# Substitutions in a nanobody against a Weeksellaceae lysozyme inhibitor domain protein

The target was a C-type lysozyme inhibitor domain-containing protein from Weeksellaceae, possibly a single domain of it, and the binder was a 126-residue nanobody (VHH). All structures and effects on binding were predicted by computation, not measured.

Target sequence: MKNCFLVLTLAATLFTACSKPENNNTENAESSLEQEAQILKCENGSTLTAIYFADGDMVAVKIKKDQEKEEKLSARGTNQNGDPFFGNSTYTWELLEDGKAGRLTHKDGSDCIYR

Starting design: EVQLVESGGGLVQAGGSLRLFCAASGFTISLYNMAWLRQAPGKRREWVADIFLGGSTYYADSVKDRFTISRDNAKNTVSLQMNSLKPEDTAIYFCARARFTSDADRRDPDKYVVYWGQGTQVTVSS

Here is the predicted structure of the unmutated complex.
């Protein structure tokens, strides 16, 4: 394993990698914990795949809407019901129904609930 | 449906250790804030520790450096390791799924807790 390499997206997704020589811990092999993909559907026929994973000390989600490119959304907080929501510059993903569903909102204001 | 089931309680001598477990079903614990609270005889329920969806942990002053909250995402469980136990730690301990909107919410369990477990008794004899 290279010193600048960590599994998946360690340095490229969050900040500059050149300052992070995490070289003394045993959990660097296969360290990314991805949950099983959830495949959810909107009433308009759109399909969303969501994969939650550990991103440093945070939880993040990779979403793939239909055939669009996969996007990473970072945890932003919880709503008034204690449900988490995630976001990036394009999308917000708010969990509903104890995590069995979610609302995906595009920056243009359009949204759908995926189940 | 959401369920939280605690286990691991019991009788232990002062200075001893105990580990509590909370098995969650109906949701994924890594996506939510999880907490331990306790209720001593004749007292109100009080916050003990919580672990946020990002992994950050926080502790009540009375248990800091003696208790450790952790979770096992693969088993969907939350644990509370309790060391250097004292008689004043005697209580029913509850696992909870929590919201956190302000530090003041921890002082009011009805505003802080979304789902409660059934509780497990911990008794520390002197």
């Amino acid at each position: 394993m290279k010193n600048c390499f960590l599994v998946l997206t360690l340095a490229a997704t969050l900040f500059t990698a050149c300052s992070k020589p995490e070289n003394n811990n045993t959990e660097n092999a296969e360290s990314s914990l991805e949950q099983e993909a959830q495949i959810l559907k909107c009433e308009n026929g759109s399909t969303l795949t969501a994969i939650y994973f550990a991103d440093g000390d945070m939880v993040a989600v990779k979403i793939k809407k239909d055939q669009e490119k996969e996007e990473k959304l970072s945890a932003r907080g919880t709503n008034q019901n204690g449900d988490p929501f995630f976001g990036n510059s394009t999308y917000t993903w708010e969990l509903l129904e104890d995590g069995k569903a979610g609302r995906l909102t595009h920056k243009d204001g359009s949204d759908c609930i995926y189940r | 449906e959401v369920q939280l089931v605690e286990s691991g309680g019991g009788l232990v001598q002062a200075g001893g250790s105990l580990r509590l477990f909370c098995a969650a079903s109906g949701f994924t614990i890594s996506l939510y804030n999880m907490a331990w609270l306790r209720q001593a005889p004749g007292k109100r329920r009080e916050w003990v520790a919580d672990i946020f969806l990002g992994g950050s942990t926080y502790y009540a002053d009375s248990v800091k450096d003696r208790f450790t909250i952790s979770r096992d995402n693969a088993k969907n469980t939350v644990s509370l390791q309790m060391n250097s136990l004292k008689p004043e730690d005697t209580a029913i301990y509850f696992c909870a799924r929590a919201r956190f909107t302000s530090d003041a919410d921890r002082r009011d369990p009805d505003k802080y807790v979304v789902y409660w477990g059934q509780g497990t008794q911990v008794t520390v004899s002197s």

Residues are numbered sequentially along each chain, not by an antibody scheme.

In the starting model, the binder's CDR1 lay against the target's strands and adjoining loops. Binder Leu31 rested on target Tyr52 and Leu95, and binder Ser30 hydrogen-bonded to target Gln35. Binder Tyr32 lay against target Pro84 and Asp98 and bonded to the backbone of target Gly99. Target Asp98 also met the binder's framework at Val2 and its CDR3 through a salt bridge with Arg97 and a hydrogen bond with Tyr115. Binder Arg99 reached the backbone of target Gln80.

## 1. Leu31Lys

Leu31, in the binder's CDR1, sat against target Tyr52 and Leu95. With lysine in its place, the mutant was predicted to bind worse than the starting design. It could not be placed reliably on the target, so its contacts were unknown. A charged amine is costly to remove from water, which probably made it a poor partner for this nonpolar patch. Leucine was kept.

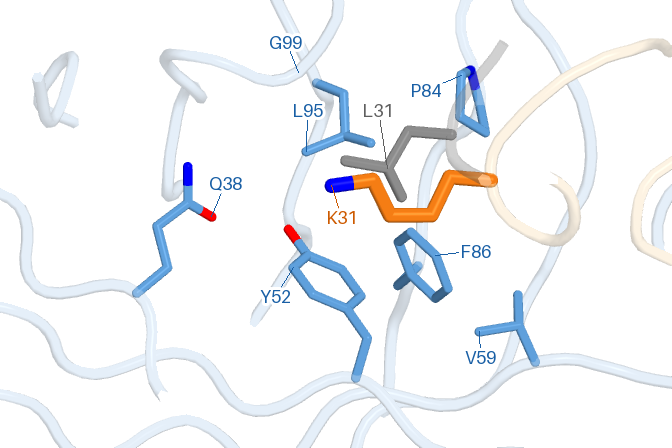
Leu31Lys near target Tyr52, Phe86 and Leu95, with the old side chain gray, the new one orange and target residues blue. Here and below, any dashes link polar atoms that lie close in one sampled model; the text counts only contacts that most of the models share.

## 2. Leu31Met/Arg99Gln

Methionine replaced the same leucine, while glutamine replaced the CDR3 arginine that bonded to the backbone of target Gln80. Predicted binding was reduced, and no dependable binding arrangement emerged. Flexible methionine may have fitted the patch less well than branched leucine, or glutamine may have lacked arginine's reach, but the effects could not be separated. The starting design remained the running best.

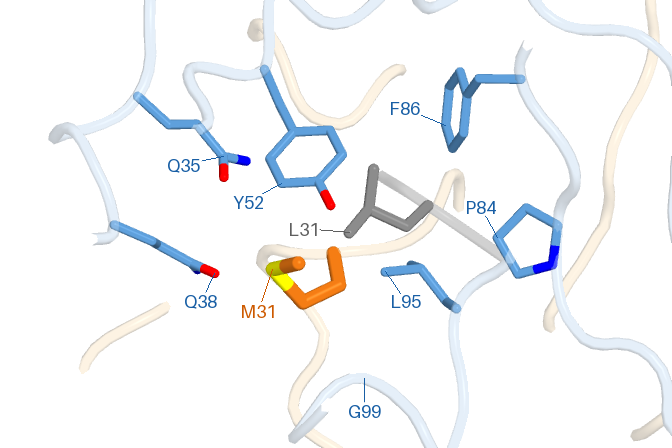
Leu31Met with target Tyr52, Pro84, Phe86 and Leu95.

## 3. Leu53Pro

In the binder's CDR2, Leu53 only grazed target Val59 and Pro84. The proline mutant was predicted to bind far better and became the running best.

Pro53 settled against target Val59, and the binder shifted on the target. Binder Gly54 gained a backbone-to-backbone hydrogen bond with target Asp57, binder Tyr32 bonded to target Asp83, and binder Phe27 came against target Asp98. The more compact residue probably let CDR2 sit closer, with benefits extending to CDR1.

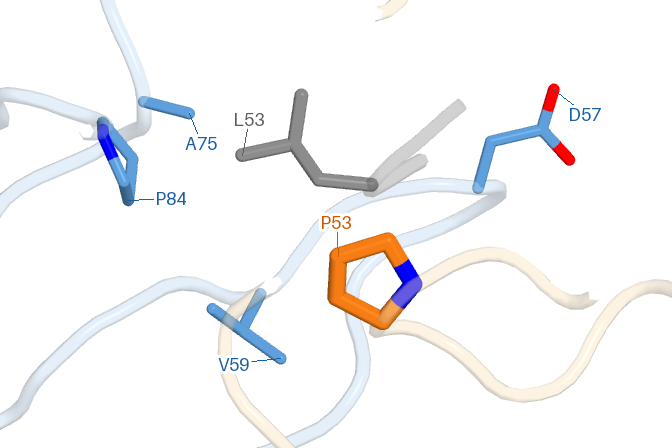
Leu53Pro with target Asp57, Val59, Ala75 and Pro84.

## 4. Tyr58Asn

Binder Tyr58, in CDR2, leaned on target Asp57 and hydrogen-bonded to it. Asparagine was predicted to be tolerated, leaving binding about the same. The shorter side chain held no lasting contact, while binder Asp103 gained a hydrogen bond to target Thr78. Either the tyrosine contributed little or the new bond offset its loss. The substitution was not carried forward.

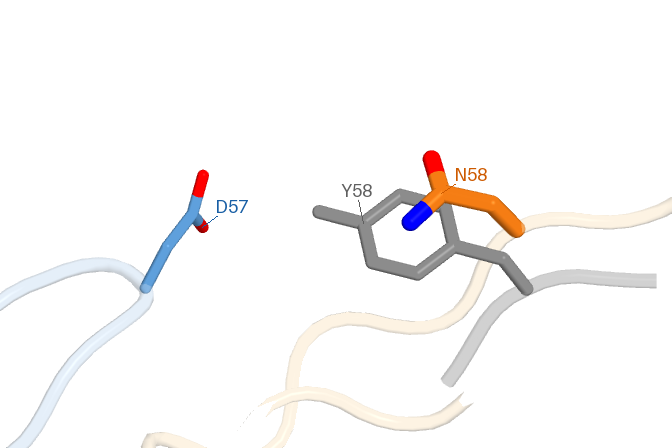
Tyr58Asn beside target Asp57.

## 5. Leu31Met/Pro53Phe

This mutant changed both the CDR1 leucine on target Tyr52 and Leu95 and the CDR2 proline on target Val59. The pair was predicted to impair binding severely and was dropped. No trustworthy model of the complex resulted. A bulky phenylalanine could have undone the closer seating of CDR2, although methionine had also appeared in an earlier unfavorable pair and might have shared the blame.

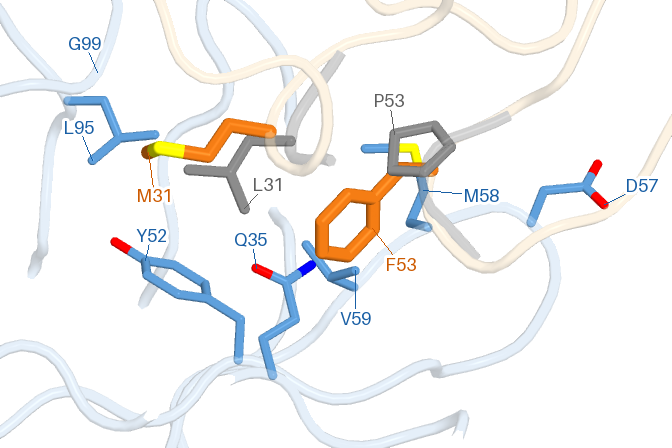
Leu31Met/Pro53Phe laid onto the earlier design's pose, with target Tyr52, Asp57, Val59 and Leu95.

## 6. Gly54Val

The backbone of Gly54, in the binder's CDR2, was hydrogen-bonded to that of target Asp57. With valine there, predicted binding was greatly reduced. Val54 touched target Ala54, and the backbone pairing was gone. Glycine allows close approach and backbone angles that are difficult for other residues, so a branched side chain probably disturbed the fit of the loop. The running best kept its glycine.

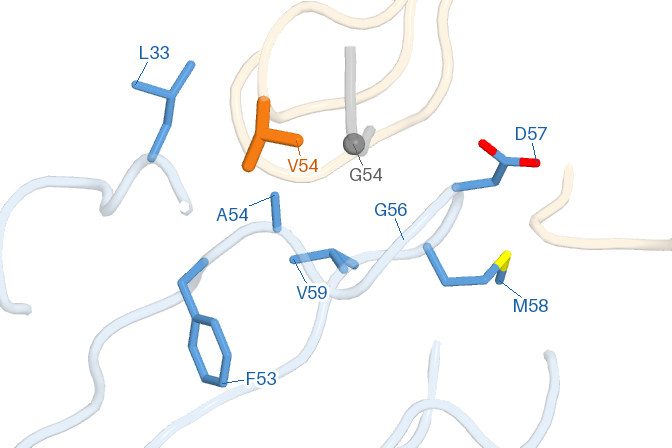
Gly54Val with target Ala54, Gly56, Asp57 and Met58.

## 7. Gly54Ser

Small, polar serine replaced the same glycine opposite target Asp57. This mutant was predicted to bind far worse than the running best and was discarded. Ser54 did hydrogen-bond to the backbone of target Asp57 and lay against target Asp57 and Met58, so the contacts alone did not explain the loss. Even a small side chain may have been incompatible with the original backbone-to-backbone geometry.

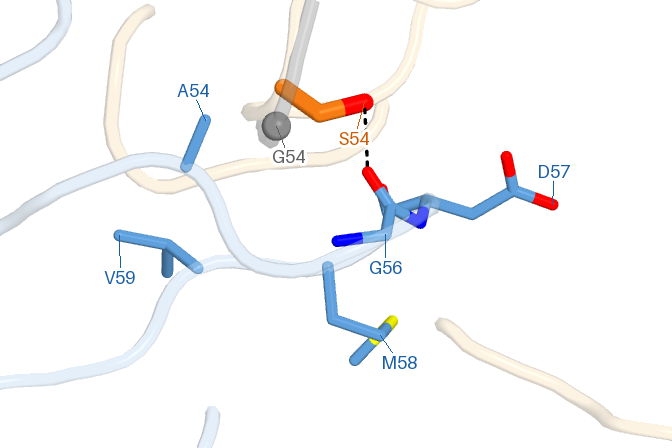
Gly54Ser with target Asp57, Met58 and Val59.

## 8. Gly54Thr

Threonine, which combines valine's branching with serine's hydroxyl, replaced the glycine paired with target Asp57. It was predicted to be highly damaging, and the binder's placement became uncertain. Since nonpolar and polar replacements had fared alike, the likeliest requirement was the absence of a side chain. Gly54 stayed.

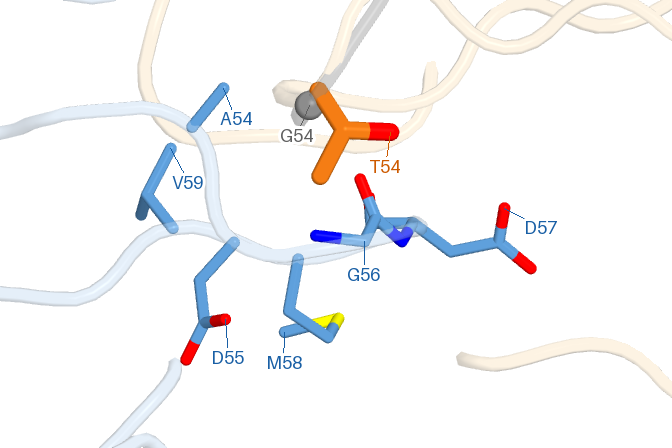
Gly54Thr superimposed on the earlier design's pose, with target Ala54 through Val59.

## 9. Ser56Pro

Ser56, also in the binder's CDR2, hydrogen-bonded to target Asp57. Proline was predicted to impair binding and was not retained. It made no persistent contact, and binder Tyr58 stopped leaning on target Asp57. Proline has neither a hydroxyl nor a backbone NH to offer a carboxylate, which plausibly loosened the hold on this target loop.

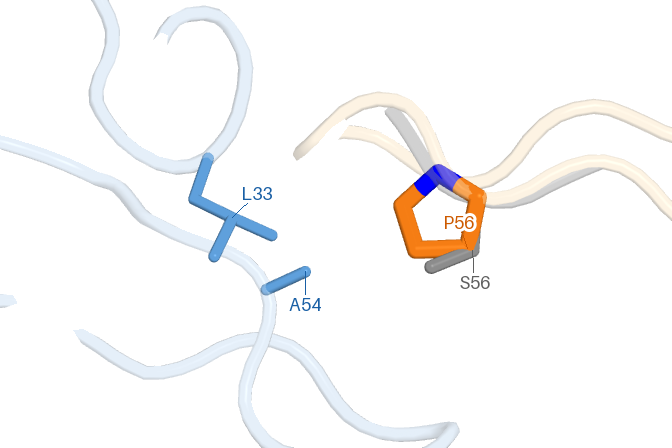
Ser56Pro, with the old binder laid onto the new pose and target Leu33 and Ala54 drawn.

## 10. Tyr32Asn/Tyr115Lys

In the running best, Tyr32 of CDR1 lay against target Asp83, Pro84 and Asp98, bonding to Asp83 and the target's Gly99 backbone. Tyr115 of CDR3 only brushed target Asp98. Replacing both sharply reduced predicted binding and left no well-defined complex. Asparagine probably could not span the surface that the Tyr32 ring and hydroxyl had covered, but the lysine's share was unknown. Both tyrosines were kept.

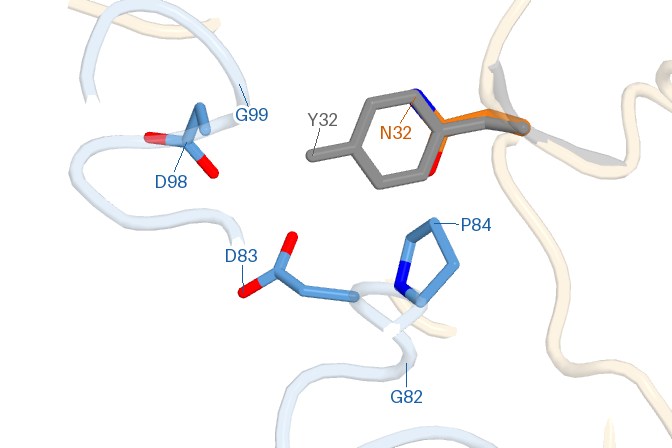
Tyr32Asn laid onto the earlier design's pose, with target Asp83, Pro84, Asp98 and Gly99.

## 11. Arg99Tyr

Arg99 of the binder's CDR3 bonded to the backbone of target Gln80. The tyrosine mutant was predicted to bind much worse and was set aside.

The ring lay on target Gly82. Binder Phe52 and Tyr115 gained packing against target Met58 and Asp98, respectively, while binder Phe100 lost its packing on target Met58 and binder Tyr58 on target Asp57. Exchanging a flexible cation for a rigid ring may have unsettled CDR3, or removed useful positive charge near an acidic surface.

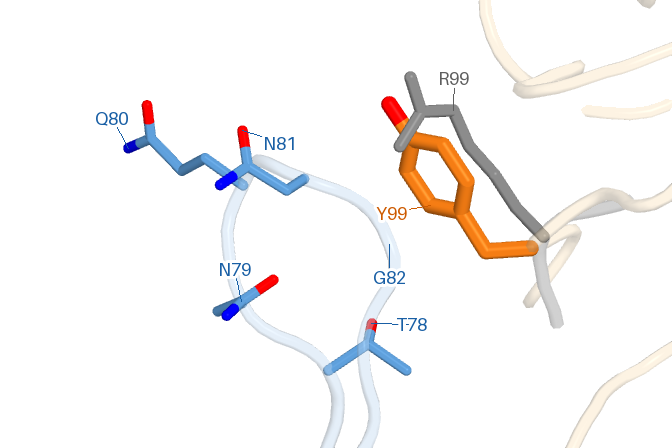
Arg99Tyr with target Thr78 through Gly82.

## 12. Tyr115Asp

Binder Tyr115, in glancing contact with target Asp98, was changed alone to aspartate. The substitution was predicted to be very damaging and was rejected.

Asp115 found no stable partner. Binder Arg97 lost its salt bridge with target Asp83, and binder Phe27 left target Asp98. New hydrogen bonds from binder Gly26, Arg99 and Phe100 to target Lys100, Asn79 and Thr78, respectively, did not compensate. Repulsion between the new carboxylate and target Asp98 was a likely cause.

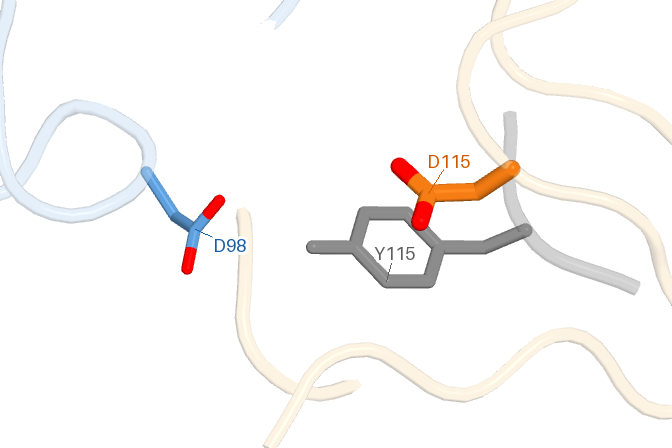
Tyr115Asp beside target Asp98.

## 13. Thr28Ser/Thr57Pro

Thr28 of CDR1 scarcely reached target Asp98, and Thr57 of CDR2 had no consistent contact with the target. Together, the substitutions were predicted to improve binding, and both entered the running best.

Neither new residue engaged the target steadily. Elsewhere, binder Phe52 came against target Met58, and binder Tyr32 and Asp103 bonded to the backbones of target Asp98 and Thr78, respectively. Binder Arg99 lost its bond to target Gln80. The benefit appeared indirect, perhaps through proline stiffening CDR2, though neither substitution was tested alone.

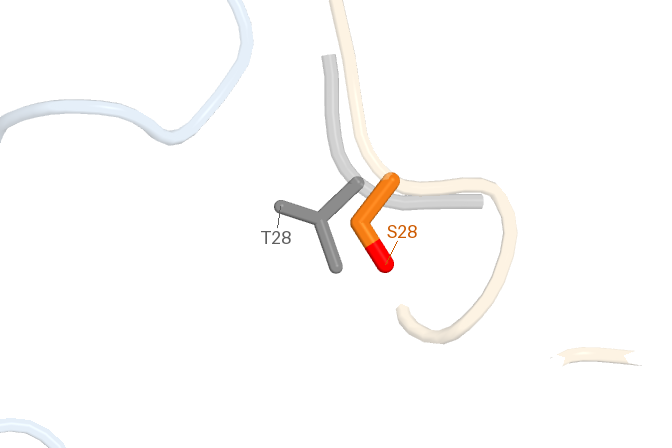
Thr28Ser, with no target residue near enough to be drawn.

## 14. Leu31Asn/Asp103Thr

Binder Leu31 still rested on target Tyr52 and Leu95, and Asp103 of CDR3 bonded to the side chain and backbone of target Thr78. Predicted binding was greatly reduced in the double mutant, which adopted no convincing orientation. Polar asparagine probably suited the nonpolar patch poorly, and threonine may not have reproduced the carboxylate's bonds. Either could have dominated, and neither was kept.

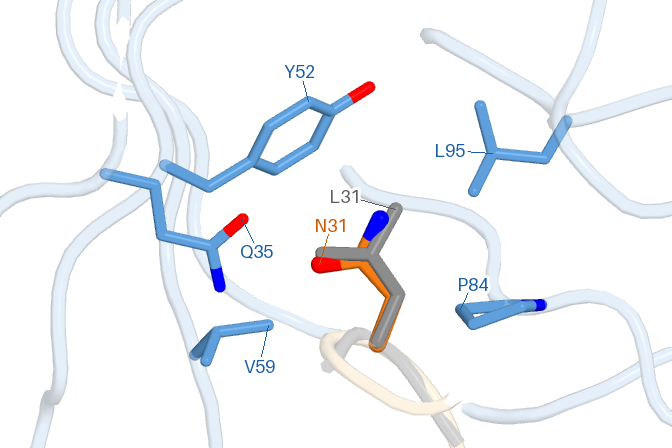
Leu31Asn overlaid on the earlier design's pose, with target Gln35, Tyr52 and Leu95.

## 15. Pro53Ser

Binder Pro53 sat against target Val59. Serine was predicted to be strongly advantageous, and this mutant became the running best. Ser53 preserved the packing and added a hydrogen bond to the backbone of target Val59. This suggested that proline's earlier advantage over leucine had come from compactness more than rigidity, and that serine combined small size with a polar group able to satisfy the target's backbone.

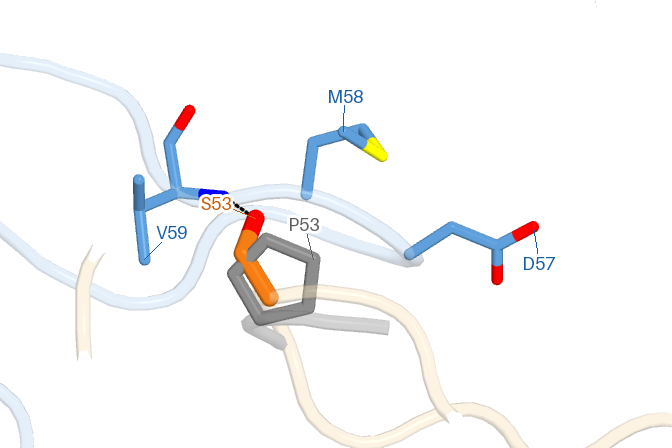
Pro53Ser with target Asp57, Met58 and Val59.

## 16. Phe52Asp

Phe52 of the binder's CDR2 lay across target Asp57 and Met58. The aspartate mutant was predicted to bind far worse, and its position on the target was unresolved. The substitution probably removed nonpolar cover from the methionine while bringing like charges together. Phenylalanine was retained.

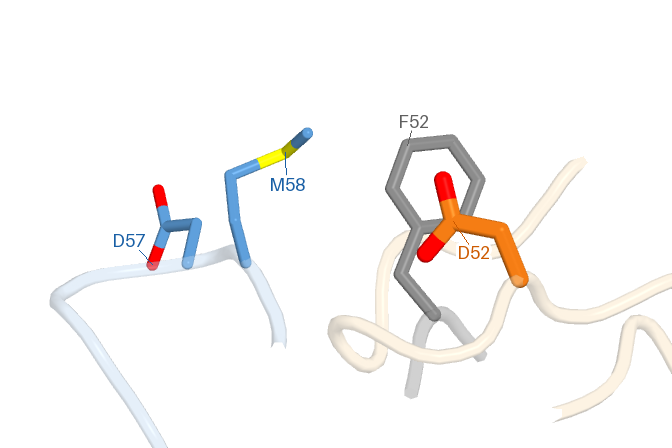
Phe52Asp with target Asp57 and Met58.

## The best design

The best design overall was mutant 15, which carried Thr28Ser/Leu53Ser/Thr57Pro relative to the start. It was predicted to bind far better than the starting design, and its interface was modelled with confidence.

Final sequence: EVQLVESGGGLVQAGGSLRLFCAASGFSISLYNMAWLRQAPGKRREWVADIFSGGSPYYADSVKDRFTISRDNAKNTVSLQMNSLKPEDTAIYFCARARFTSDADRRDPDKYVVYWGQGTQVTVSS

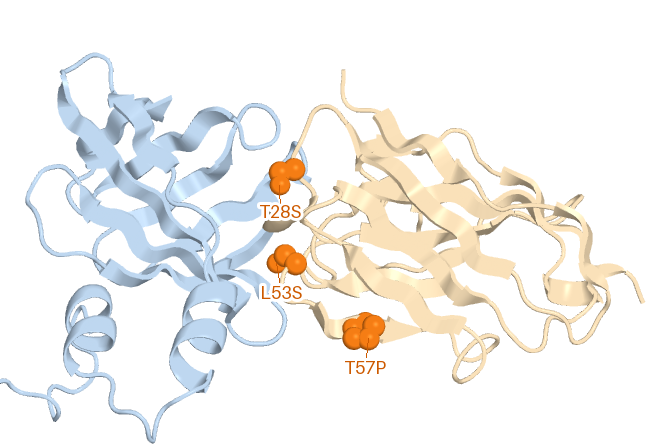
The whole final complex, with the target pale blue, the binder pale orange and the side chains that differ from the start as orange spheres.

## What this target wants from a binder

The predictions favored a CDR2 fitted closely to target Asp57, Met58 and Val59. On the binder, that meant an aromatic Phe52, a small hydrogen-bonding residue at 53, glycine at 54 and a hydrogen-bond donor such as serine at 56. Binder position 58 accepted asparagine as well as tyrosine, and Ser28 and Pro57 helped as a pair without steady contacts of their own.

In CDR1, the favored design kept nonpolar Leu31 on target Tyr52 and Leu95, and the ring and hydroxyl of Tyr32 among target Asp83, Pro84 and Asp98. In CDR3, cationic Arg97 bridged target Asp83 and Asp98, Phe100 covered the target surface around Met58, Ala75 and Pro84, and binder Asp103 bonded to target Thr78. Of these binder residues, only Leu31 was tested alone, so the other roles rested mainly on modelled contacts.

The predictions disfavored lysine at binder position 31, every side chain tried at 54, proline at 56 and tyrosine in place of Arg99. They also strongly disfavored aspartate at binder positions 52 and 115, where it would face the target's own acidic residues.